The target is a DUF4258 domain-containing protein from Eubacteriales.

Target sequence: MNELTLEQIISLATNTANIVMSAHANKQCLKREINAEDILETLLKGSIIEQYPTDFPFPSCLMLGFTSKHKPMHVCCAIGDNKLWIITAYYPTEEKWESDYKTRKAVKNNDLFIL

Starting nanobody (VHH), numbered sequentially along the chain: EVQLLESGGGEVQPGGSLRLSCAASGFTFSSYYMSWYRQAPGKQREWVSIILKDGTTRYAESVKGRFTISRDNAKNTLYLQMSSLRAEDTAVYYCARLGTENLATNIIFYQYWGQGTLVTVKP

The two are predicted to dock like this:
């Protein structure tokens, strides 16, 4: 029931003392050569495309933003203990996402009609 | 050397207006996100507004519609136009530069703070 809001995310992201990179997020960003500015831009300009209100230990969400070169970026973040926790960041591809980068591609199988 | 110098604070009546300025030097001003914060006596420093490199602005809910952030990149100056001031707006106002850095071992987010300018709203 604890959905995140853009106001909460922006308020926390503007004070960098509130931003905490998880060990996983740091490792993945280094591996993926993620530009740190793209993360901040996504937090400040992006939109929430999925909510994970039952995530442990804190509720989280997935954000979509676009870099200055129009490349999509996803940032998964959580809010807890007055901190904005960056769980992961990546540049999504159309392999798993529709061309809007906010709608997951459905698993389609002619023998299955489960939504 | 990075320097941020706020000015324009002072005493004002409720409902009044002030314009704060932050003169920046020692860095490429247009390349950074710039923000305003405030700290009332006995309170934690709180975010007021931010302006991004492309001019996009964001405001804390408590000041939305009353404060306007702007920047003049030719003059290396950040502004905060404050109107409809209330007693709750009494605080030291700080200009800040937000930055990021990709280090070899981690990503960091950092701020550089100005010295502050006092705004007092009194009847």
């Amino acid at each position: 029931m604890n959905e995140l809001t853009l106001e909460q995310i922006i308020s926390l992201a503007t004070n960098t003392a509130n931003i905490v990179m998880s060990a996983h997020a740091n490792k993945q960003c280094l591996k993926r050569e993620i530009n740190a500015e793209d993360i901040l831009e996504t937090l400040l300009k992006g939109s929430i495309i999925e909510q994970y209100p039952t995530d442990f230990p804190f509720p989280s969400c997935l954000m979509l933003g676009f870099t200055s070169k129009h490349k999509p970026m996803h940032v998964c973040c959580a809010i807890g203990d007055n901190k904005l926790w960056i769980i992961t960041a990546y540049y999504p591809t159309e392999e798993k996402w529709e061309s809007d980068y906010k709608t997951r591609k459905a698993v389609k199988n002619n023998d299955l009609f489960i939504l | 050397e990075v320097q941020l110098l706020e000015s324009g604070g002072g005493e004002v009546q409720p409902g009044g207006s002030l314009r704060l300025s932050c003169a920046a030097s020692g860095f490429t001003f247009s390349s950074y996100y710039m923000s305003w914060y405030r700290q009332a006596p006995g309170k934690q420093r709180e975010w007021v507004s931010i302006i991004l490199k492309d001019g996009t602005t964001r405001y804390a809910e408590s000041v939305k519609g009353r404060f306007t952030i702007s920047r003049d990149n030719a003059k290396n100056t950040l502004y905060l136009q404050m109107s409809s001031l209330r007693a709750e707006d009494t605080a030291v106002y700080y200009c800040a530069r937000l930055g990021t850095e990709n280090l070899a071992t981690n990503i960091i987010f950092y701020q550089y703070w100005g010295q502050g300018t006092l705004v007092t709203v009194k009847p």

All structures and outcomes below are computed by a structural model, so they are plausible predictions rather than measurements.

## Candidate 1

L98V+N106V scores below the starting design, which remains the running best. In the binder's CDR3, Leu98 rests against target Thr14, whereas the shorter valine only grazes it, and binder Phe109 also loses contact with target Leu40. Binder position 106 is peripheral with either residue, so looser packing around position 98 is the likelier cause.

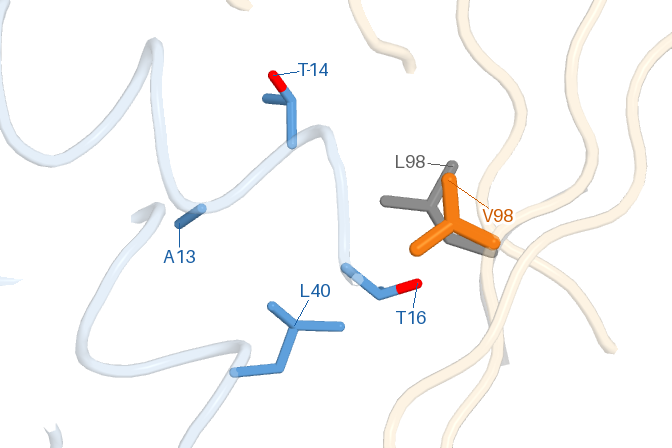
L98V beside target Thr14, Thr16 and Leu40, with the old side chain gray, the new one orange and the target's residues blue. Only one of the repeated predictions is pictured each time, with dashes for its possible hydrogen bonds; the description keeps to bonds found in a majority of the models.

## Candidate 2

F109L+Y110H is far less likely to bind, by the model, than the running best. Binder Phe109 sits among target Thr16, Ile19, Met21, Ile39 and Leu40, while its neighbor Tyr110 hardly reaches the target. The candidate cannot be placed reliably, possibly because leucine does not fill this largely hydrophobic patch as the aromatic ring does.

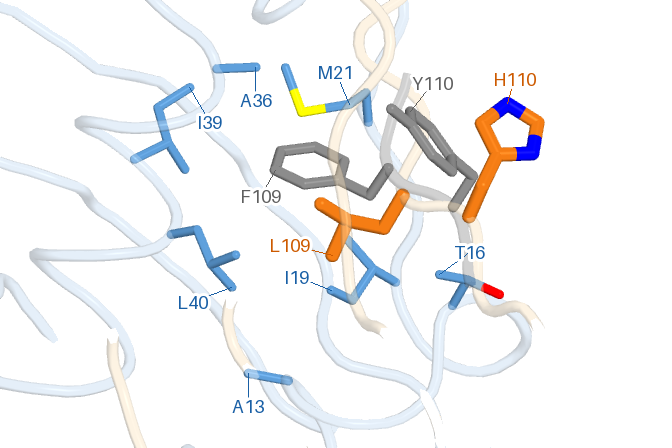
F109L+Y110H with target Thr16, Ile19, Met21, Ile39 and Leu40.

## Candidate 3

T100V+I107N is predicted to be very harmful. Binder Ile107 lies against target Met21, Cys29 and Ala36, and its backbone hydrogen-bonds to target Asn26; asparagine keeps no stable contact, as might be expected of a polar group on a nonpolar surface. Binder Val100 retains the threonine's contacts with target Ala36 and Glu37 but loses Leu40.

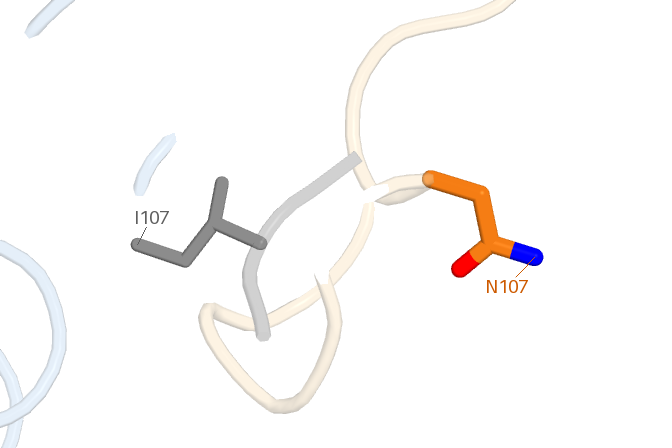
I107N, with the old binder superimposed on the new pose.

## Candidate 4

K53T+T105N gives a poorer predicted binder. The salt bridge from Lys53 in the binder's CDR2 to target Glu37 disappears, as does the hydrogen bond from binder Tyr33 to target Glu41. Binder position 105, previously marginal, gains a backbone hydrogen bond to target Asn26, but this and other new contacts apparently do not compensate.

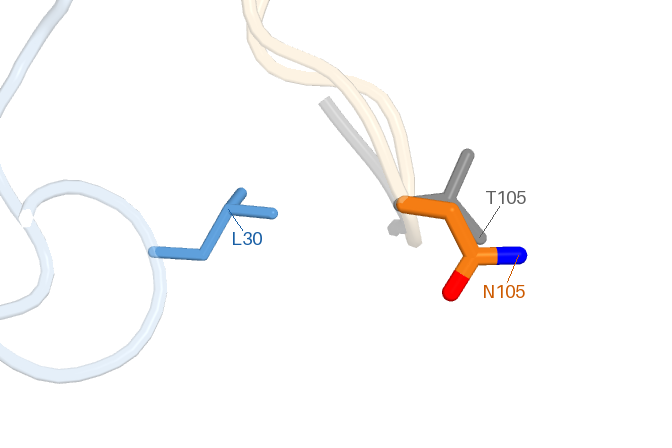
T105N near target Leu30.

## Candidate 5

With N102G+I107L, the design scores far below the running best. Binder Asn102 hydrogen-bonds to the backbone of target Ile34 and Ala36, whereas glycine offers only a main-chain bond to Ala36. Binder Leu107 touches target Ala36 but loses Met21 and Cys29, and binder Phe109 parts from target Met21 and Ile39. New contacts at binder positions 103 and 104 suggest that the loop rearranges at the expense of its hydrophobic packing.

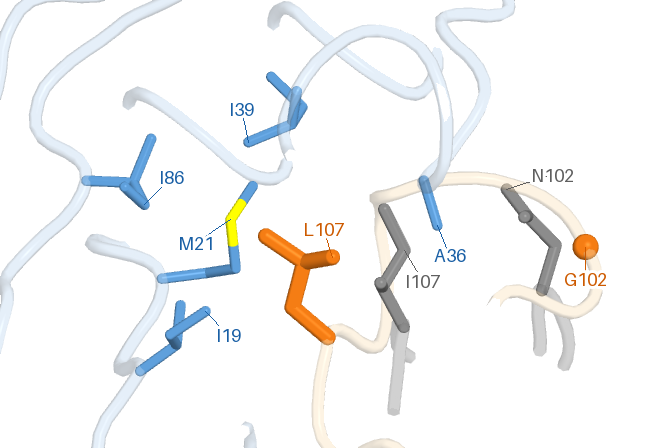
N102G+I107L with target Ile19, Met21, Ala36 and Ile39, the old binder superimposed on the new pose.

## Candidate 6

R58F+A104D is a much poorer predicted binder. Phenylalanine preserves the contact of binder Arg58 with target Ile10 but cannot replace its hydrogen bond to the backbone of target Leu44. Binder Gln111 also loses a hydrogen bond to target Thr16. Binder position 104 only brushes target Leu30 with either residue, though a charge there may add to the cost.

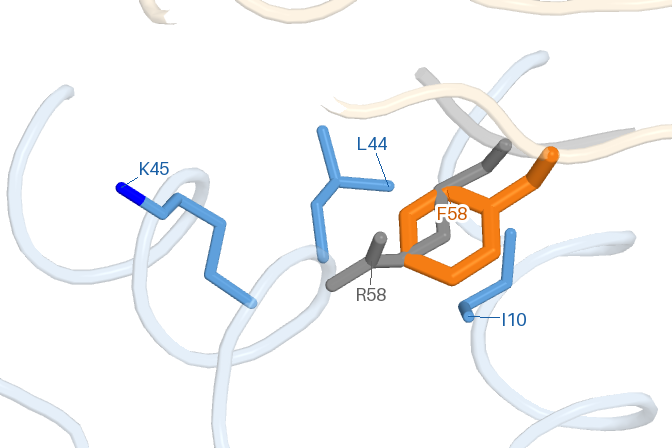
R58F beside target Ile10, Leu44 and Lys45.

## Candidate 7

By the model, K53T+N102P makes binding far less likely. No dependable pose emerges. Threonine gives up the salt bridge to target Glu37, and proline both restricts the binder's backbone and lacks the amide that bonds to target Ile34 and Ala36. Candidate 4 retains a pose despite K53T, which casts suspicion on the proline.

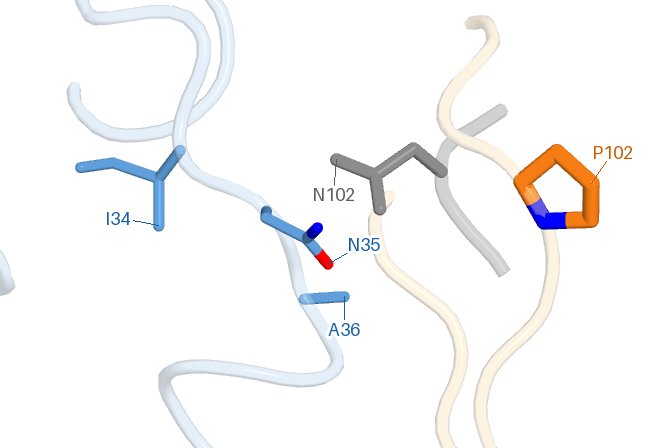
N102P with target Ile34, Asn35 and Ala36.

## Candidate 8

N102R+N106Q scores far below the running best. Binder Arg102 reaches target Leu30 and Glu33, abandoning the asparagine's contacts along target Ile34 to Ala36, while binder position 106 stays peripheral. Together with the glycine and proline variants, this suggests that a short amide suits that stretch of target backbone.

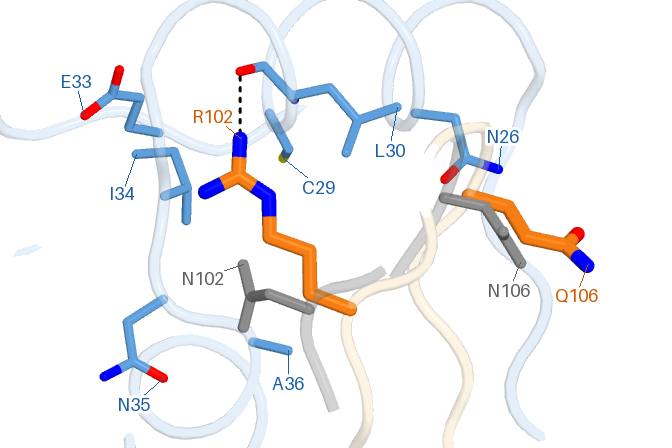
N102R+N106Q with target Asn26, Leu30 and Glu33 to Ala36.

## Candidate 9

The pair R58K+I108L is predicted to be harmful. Binder Lys58 keeps the positive charge and the contact with target Ile10 but, like phenylalanine, loses the hydrogen bond to the backbone of target Leu44. Arginine's reach and bonding geometry may therefore matter more than charge alone. Binder Leu108 gains only a glancing contact with target Ala36, against which binder Asn102 no longer rests.

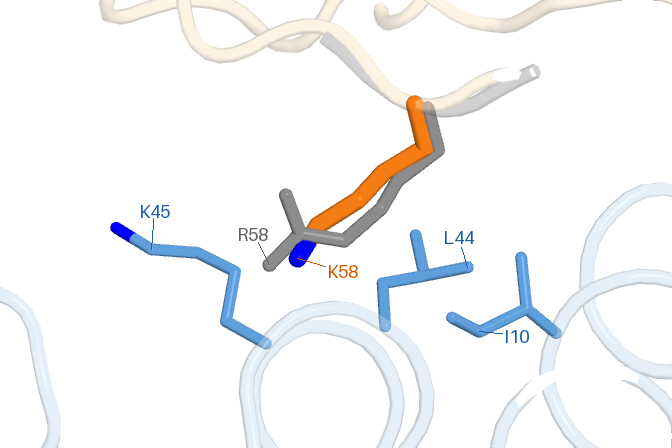
R58K beside target Ile10, Leu44 and Lys45.

## Candidate 10

L98R+A104I yields a much poorer predicted binder. The model finds no convincing arrangement of the complex. A long, charged arginine is probably hard to accommodate where binder Leu98 meets target Thr14, although added bulk at binder position 104, near target Leu30, may contribute.

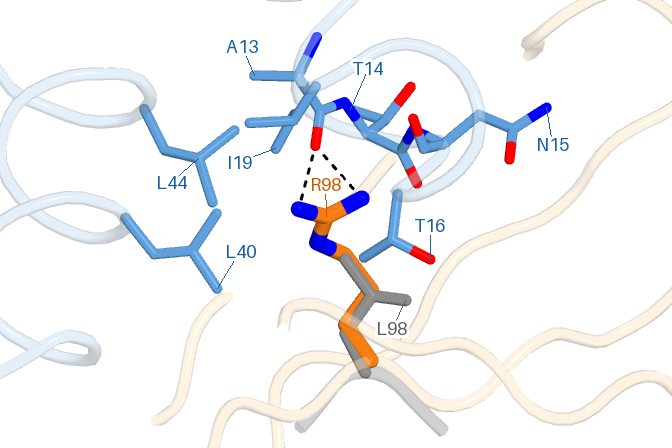
L98R among target Thr14, Thr16, Ile19 and Leu40.

## Candidate 11

L98S+T100Y scores above the starting design and becomes the running best, so both substitutions are carried forward. Binder Ser98 contacts target Thr16 instead of Thr14, and binder Tyr100 presents a broad ring to target Ala36, Glu37 and Leu40, the same residues the threonine touches.

Elsewhere in CDR3, Gly99 gains a backbone hydrogen bond to target Thr16 as Phe109 loses one. Binder Asn106 and Ile107 settle against target Asn26 and Asn35, respectively, while binder Asn102 gives up its bond to target Ile34. The small serine may let the loop reseat while the tyrosine covers more surface, but their contributions cannot be separated.

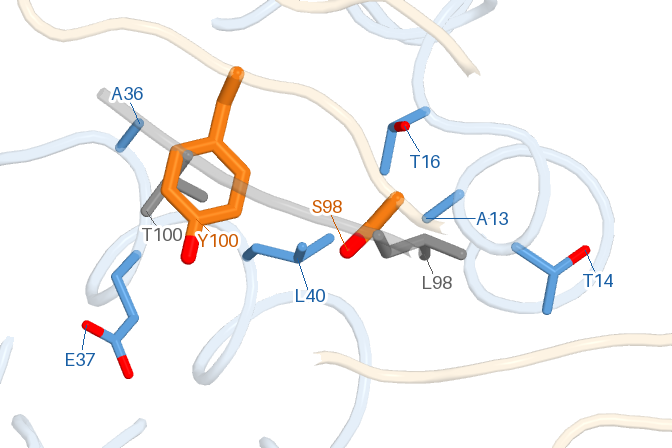
L98S+T100Y with target Thr14, Thr16, Ala36, Glu37 and Leu40.

## Candidate 12

I50T+F109I is far less likely to bind, by the model, than the new running best. Its placement is unresolved. Threonine reduces the nonpolar surface that binder Ile50 offers target Thr14. Isoleucine removes the ring that binder Phe109 sets among target Ile19, Met21, Ala36 and Ile39, and, as with leucine, hydrophobicity alone seems insufficient.

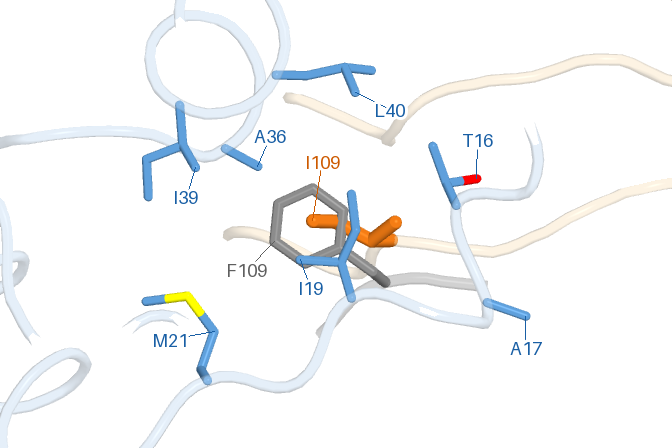
F109I overlaid on the earlier design's pose, with target Ile19, Met21, Ala36 and Ile39.

## Candidate 13

S98D+Y110L is predicted to be strongly harmful. In the running best, both binder positions engage target Thr16, Ser98 by packing and Tyr110 through a backbone hydrogen bond; the candidate has no reliable pose. Leucine could in principle keep a backbone bond, so burying the aspartate's charge without a partner is the more obvious suspect.

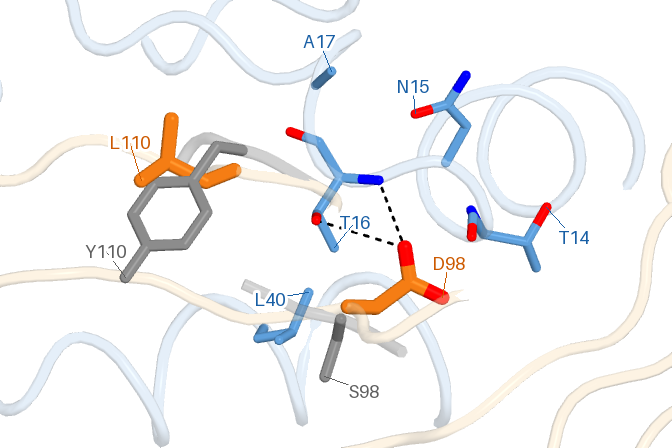
S98D+Y110L with target Thr14 to Ala17 and Leu40.

## Candidate 14

The design bearing N106S+Q111G scores far below the running best. Binder Gln111 hydrogen-bonds to the backbone of target Thr14 and Thr16 and to the Thr16 side chain, and glycine loses all of these bonds. Binder Ser106 scarcely reaches target Asn26, and binder Ser98 loses its contact with target Thr16. The missing glutamine network plausibly accounts for much of the drop.

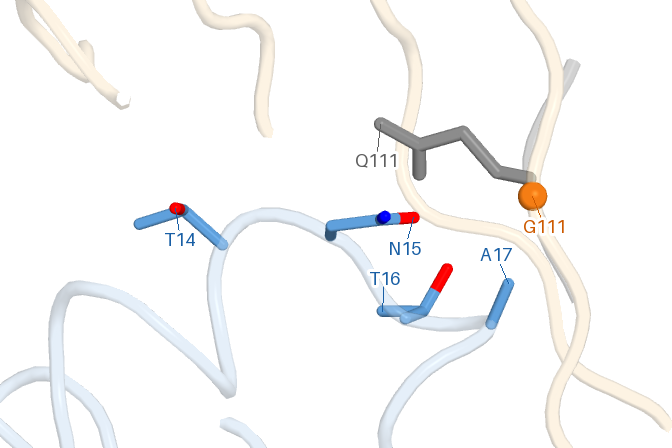
Q111G beside target Thr14 to Ala17.

## Candidate 15

G99R+F109S makes a far poorer predicted binder. The model cannot dock it with confidence. Serine leaves the target's hydrophobic patch around Ile19, Met21 and Ile39 without its aromatic partner, and arginine may crowd the spot where the backbone of binder Gly99 bonds to target Thr16.

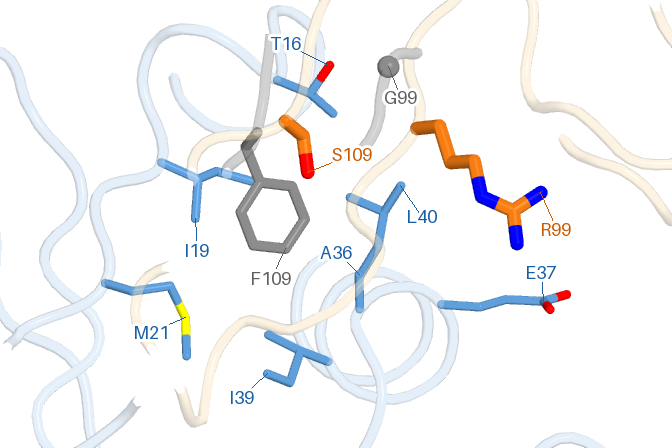
G99R+F109S overlaid on the earlier design's pose, with target Thr16, Ile19, Met21 and Ile39.

## Candidate 16

D54E+S98F is predicted to be very harmful. Binder Glu54 keeps the aspartate's salt bridge to target Lys45 but brings its negative charge close to target Glu41. Binder Phe98 adds contacts with target Thr14 and Leu40, yet binder Gly99 and Tyr110 lose their backbone hydrogen bonds to target Thr16, and binder Phe109 loses target Ile39. Charge repulsion, a loop displaced by the ring, or both may outweigh the added packing.

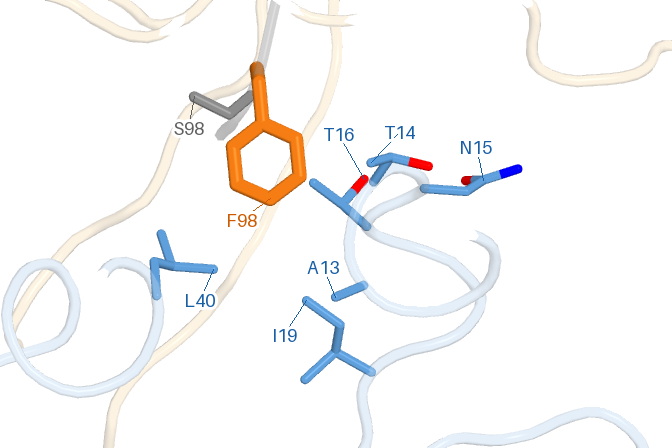
S98F among target Thr14, Thr16, Ile19 and Leu40.

## Candidate 17

Y33G+S98A is a better predicted binder and becomes the running best, with Tyr100 retained. In the binder's CDR1, glycine gives up the contacts of Tyr33 with target Leu40 and Leu44 and its hydrogen bond to target Glu41. Binder Ala98 touches target Thr16 more lightly than serine does. These losses do not explain the gain, and neither substitution can be credited alone.

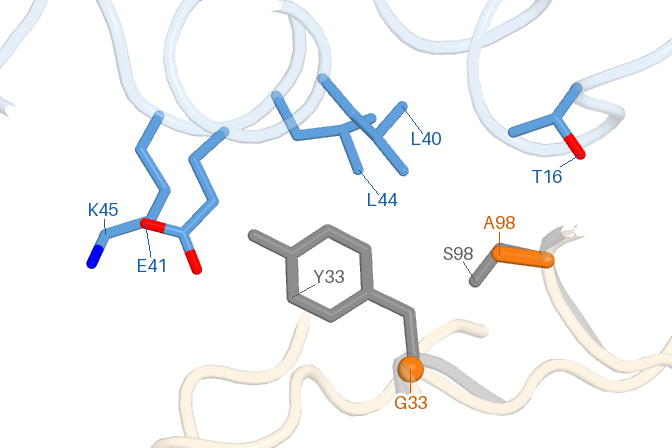
Y33G+S98A with target Thr16, Leu40, Glu41 and Leu44.

## Candidate 18

A104G+N106P scores below the running best and is not kept. Binder Gly104 remains marginal, while binder Pro106 adds a backbone hydrogen bond to target Asn26 and a contact with target Lys27. However, the pose shifts, and binder Tyr37 and Gln111 lose hydrogen bonds to target Thr14. Altered loop flexibility may buy local contacts at the expense of distant ones.

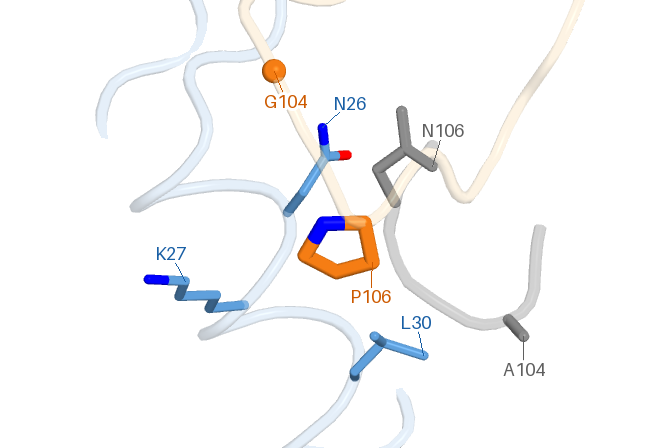
A104G+N106P near target Asn26, Lys27 and Leu30.

## Final design

The overall best is candidate 17, which carries Y33G+L98A+T100Y relative to the starting design and scores far above it.

Final sequence: EVQLLESGGGEVQPGGSLRLSCAASGFTFSSYGMSWYRQAPGKQREWVSIILKDGTTRYAESVKGRFTISRDNAKNTLYLQMSSLRAEDTAVYYCARAGYENLATNIIFYQYWGQGTLVTVKP

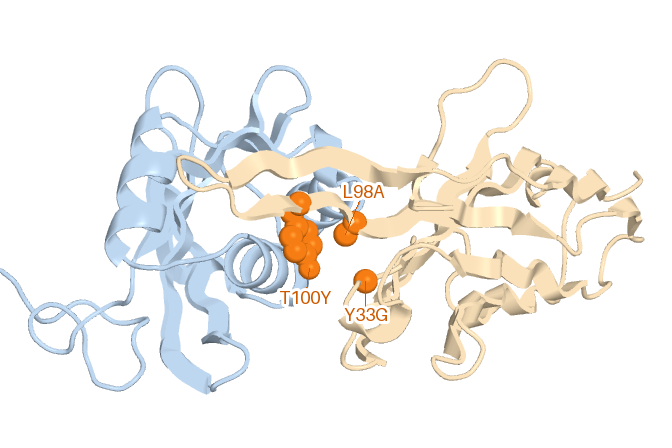
The final complex, with the target pale blue, the binder pale orange and the side chains that differ from the start as orange spheres.

## What the predictions favor

Every candidate pairs two substitutions, so preferences at single positions are inferences. The predictions favor a CDR3 that covers the target's hydrophobic surface around Ile19, Met21, Cys29, Ala36 and Ile39 with an aromatic Phe109 and a branched Ile107. Amide side chains flank this core: binder Asn102 bonds to the target backbone at Ala36, and binder Gln111 to that at Thr14 and Thr16. The best designs combine tyrosine at binder position 100 with a very small, uncharged alanine or serine at 98, and leave the backbone of binder Gly99 and Tyr110 bonded to target Thr16.

Outside CDR3, the favored binder keeps a positive Lys53 opposite target Glu37, a short acidic Asp54 opposite target Lys45, and Arg58 reaching the backbone of target Leu44. Binder Tyr37, Trp47 and Ile50 hold the target's Thr14 and Asn15 region, whereas the aromatic side chain at binder position 33 appears dispensable in the final context.

On the binder, the predictions argue against charge or bulk at 98, a nonaromatic residue at 109, and loss of the hydrogen-bonding groups at 58, 102 and 111. Even conservative changes such as I107L, R58K and D54E occur only in poorer predicted binders, and extra contacts are not favored when they cost the hydrogen bonds to target Thr14 and Thr16.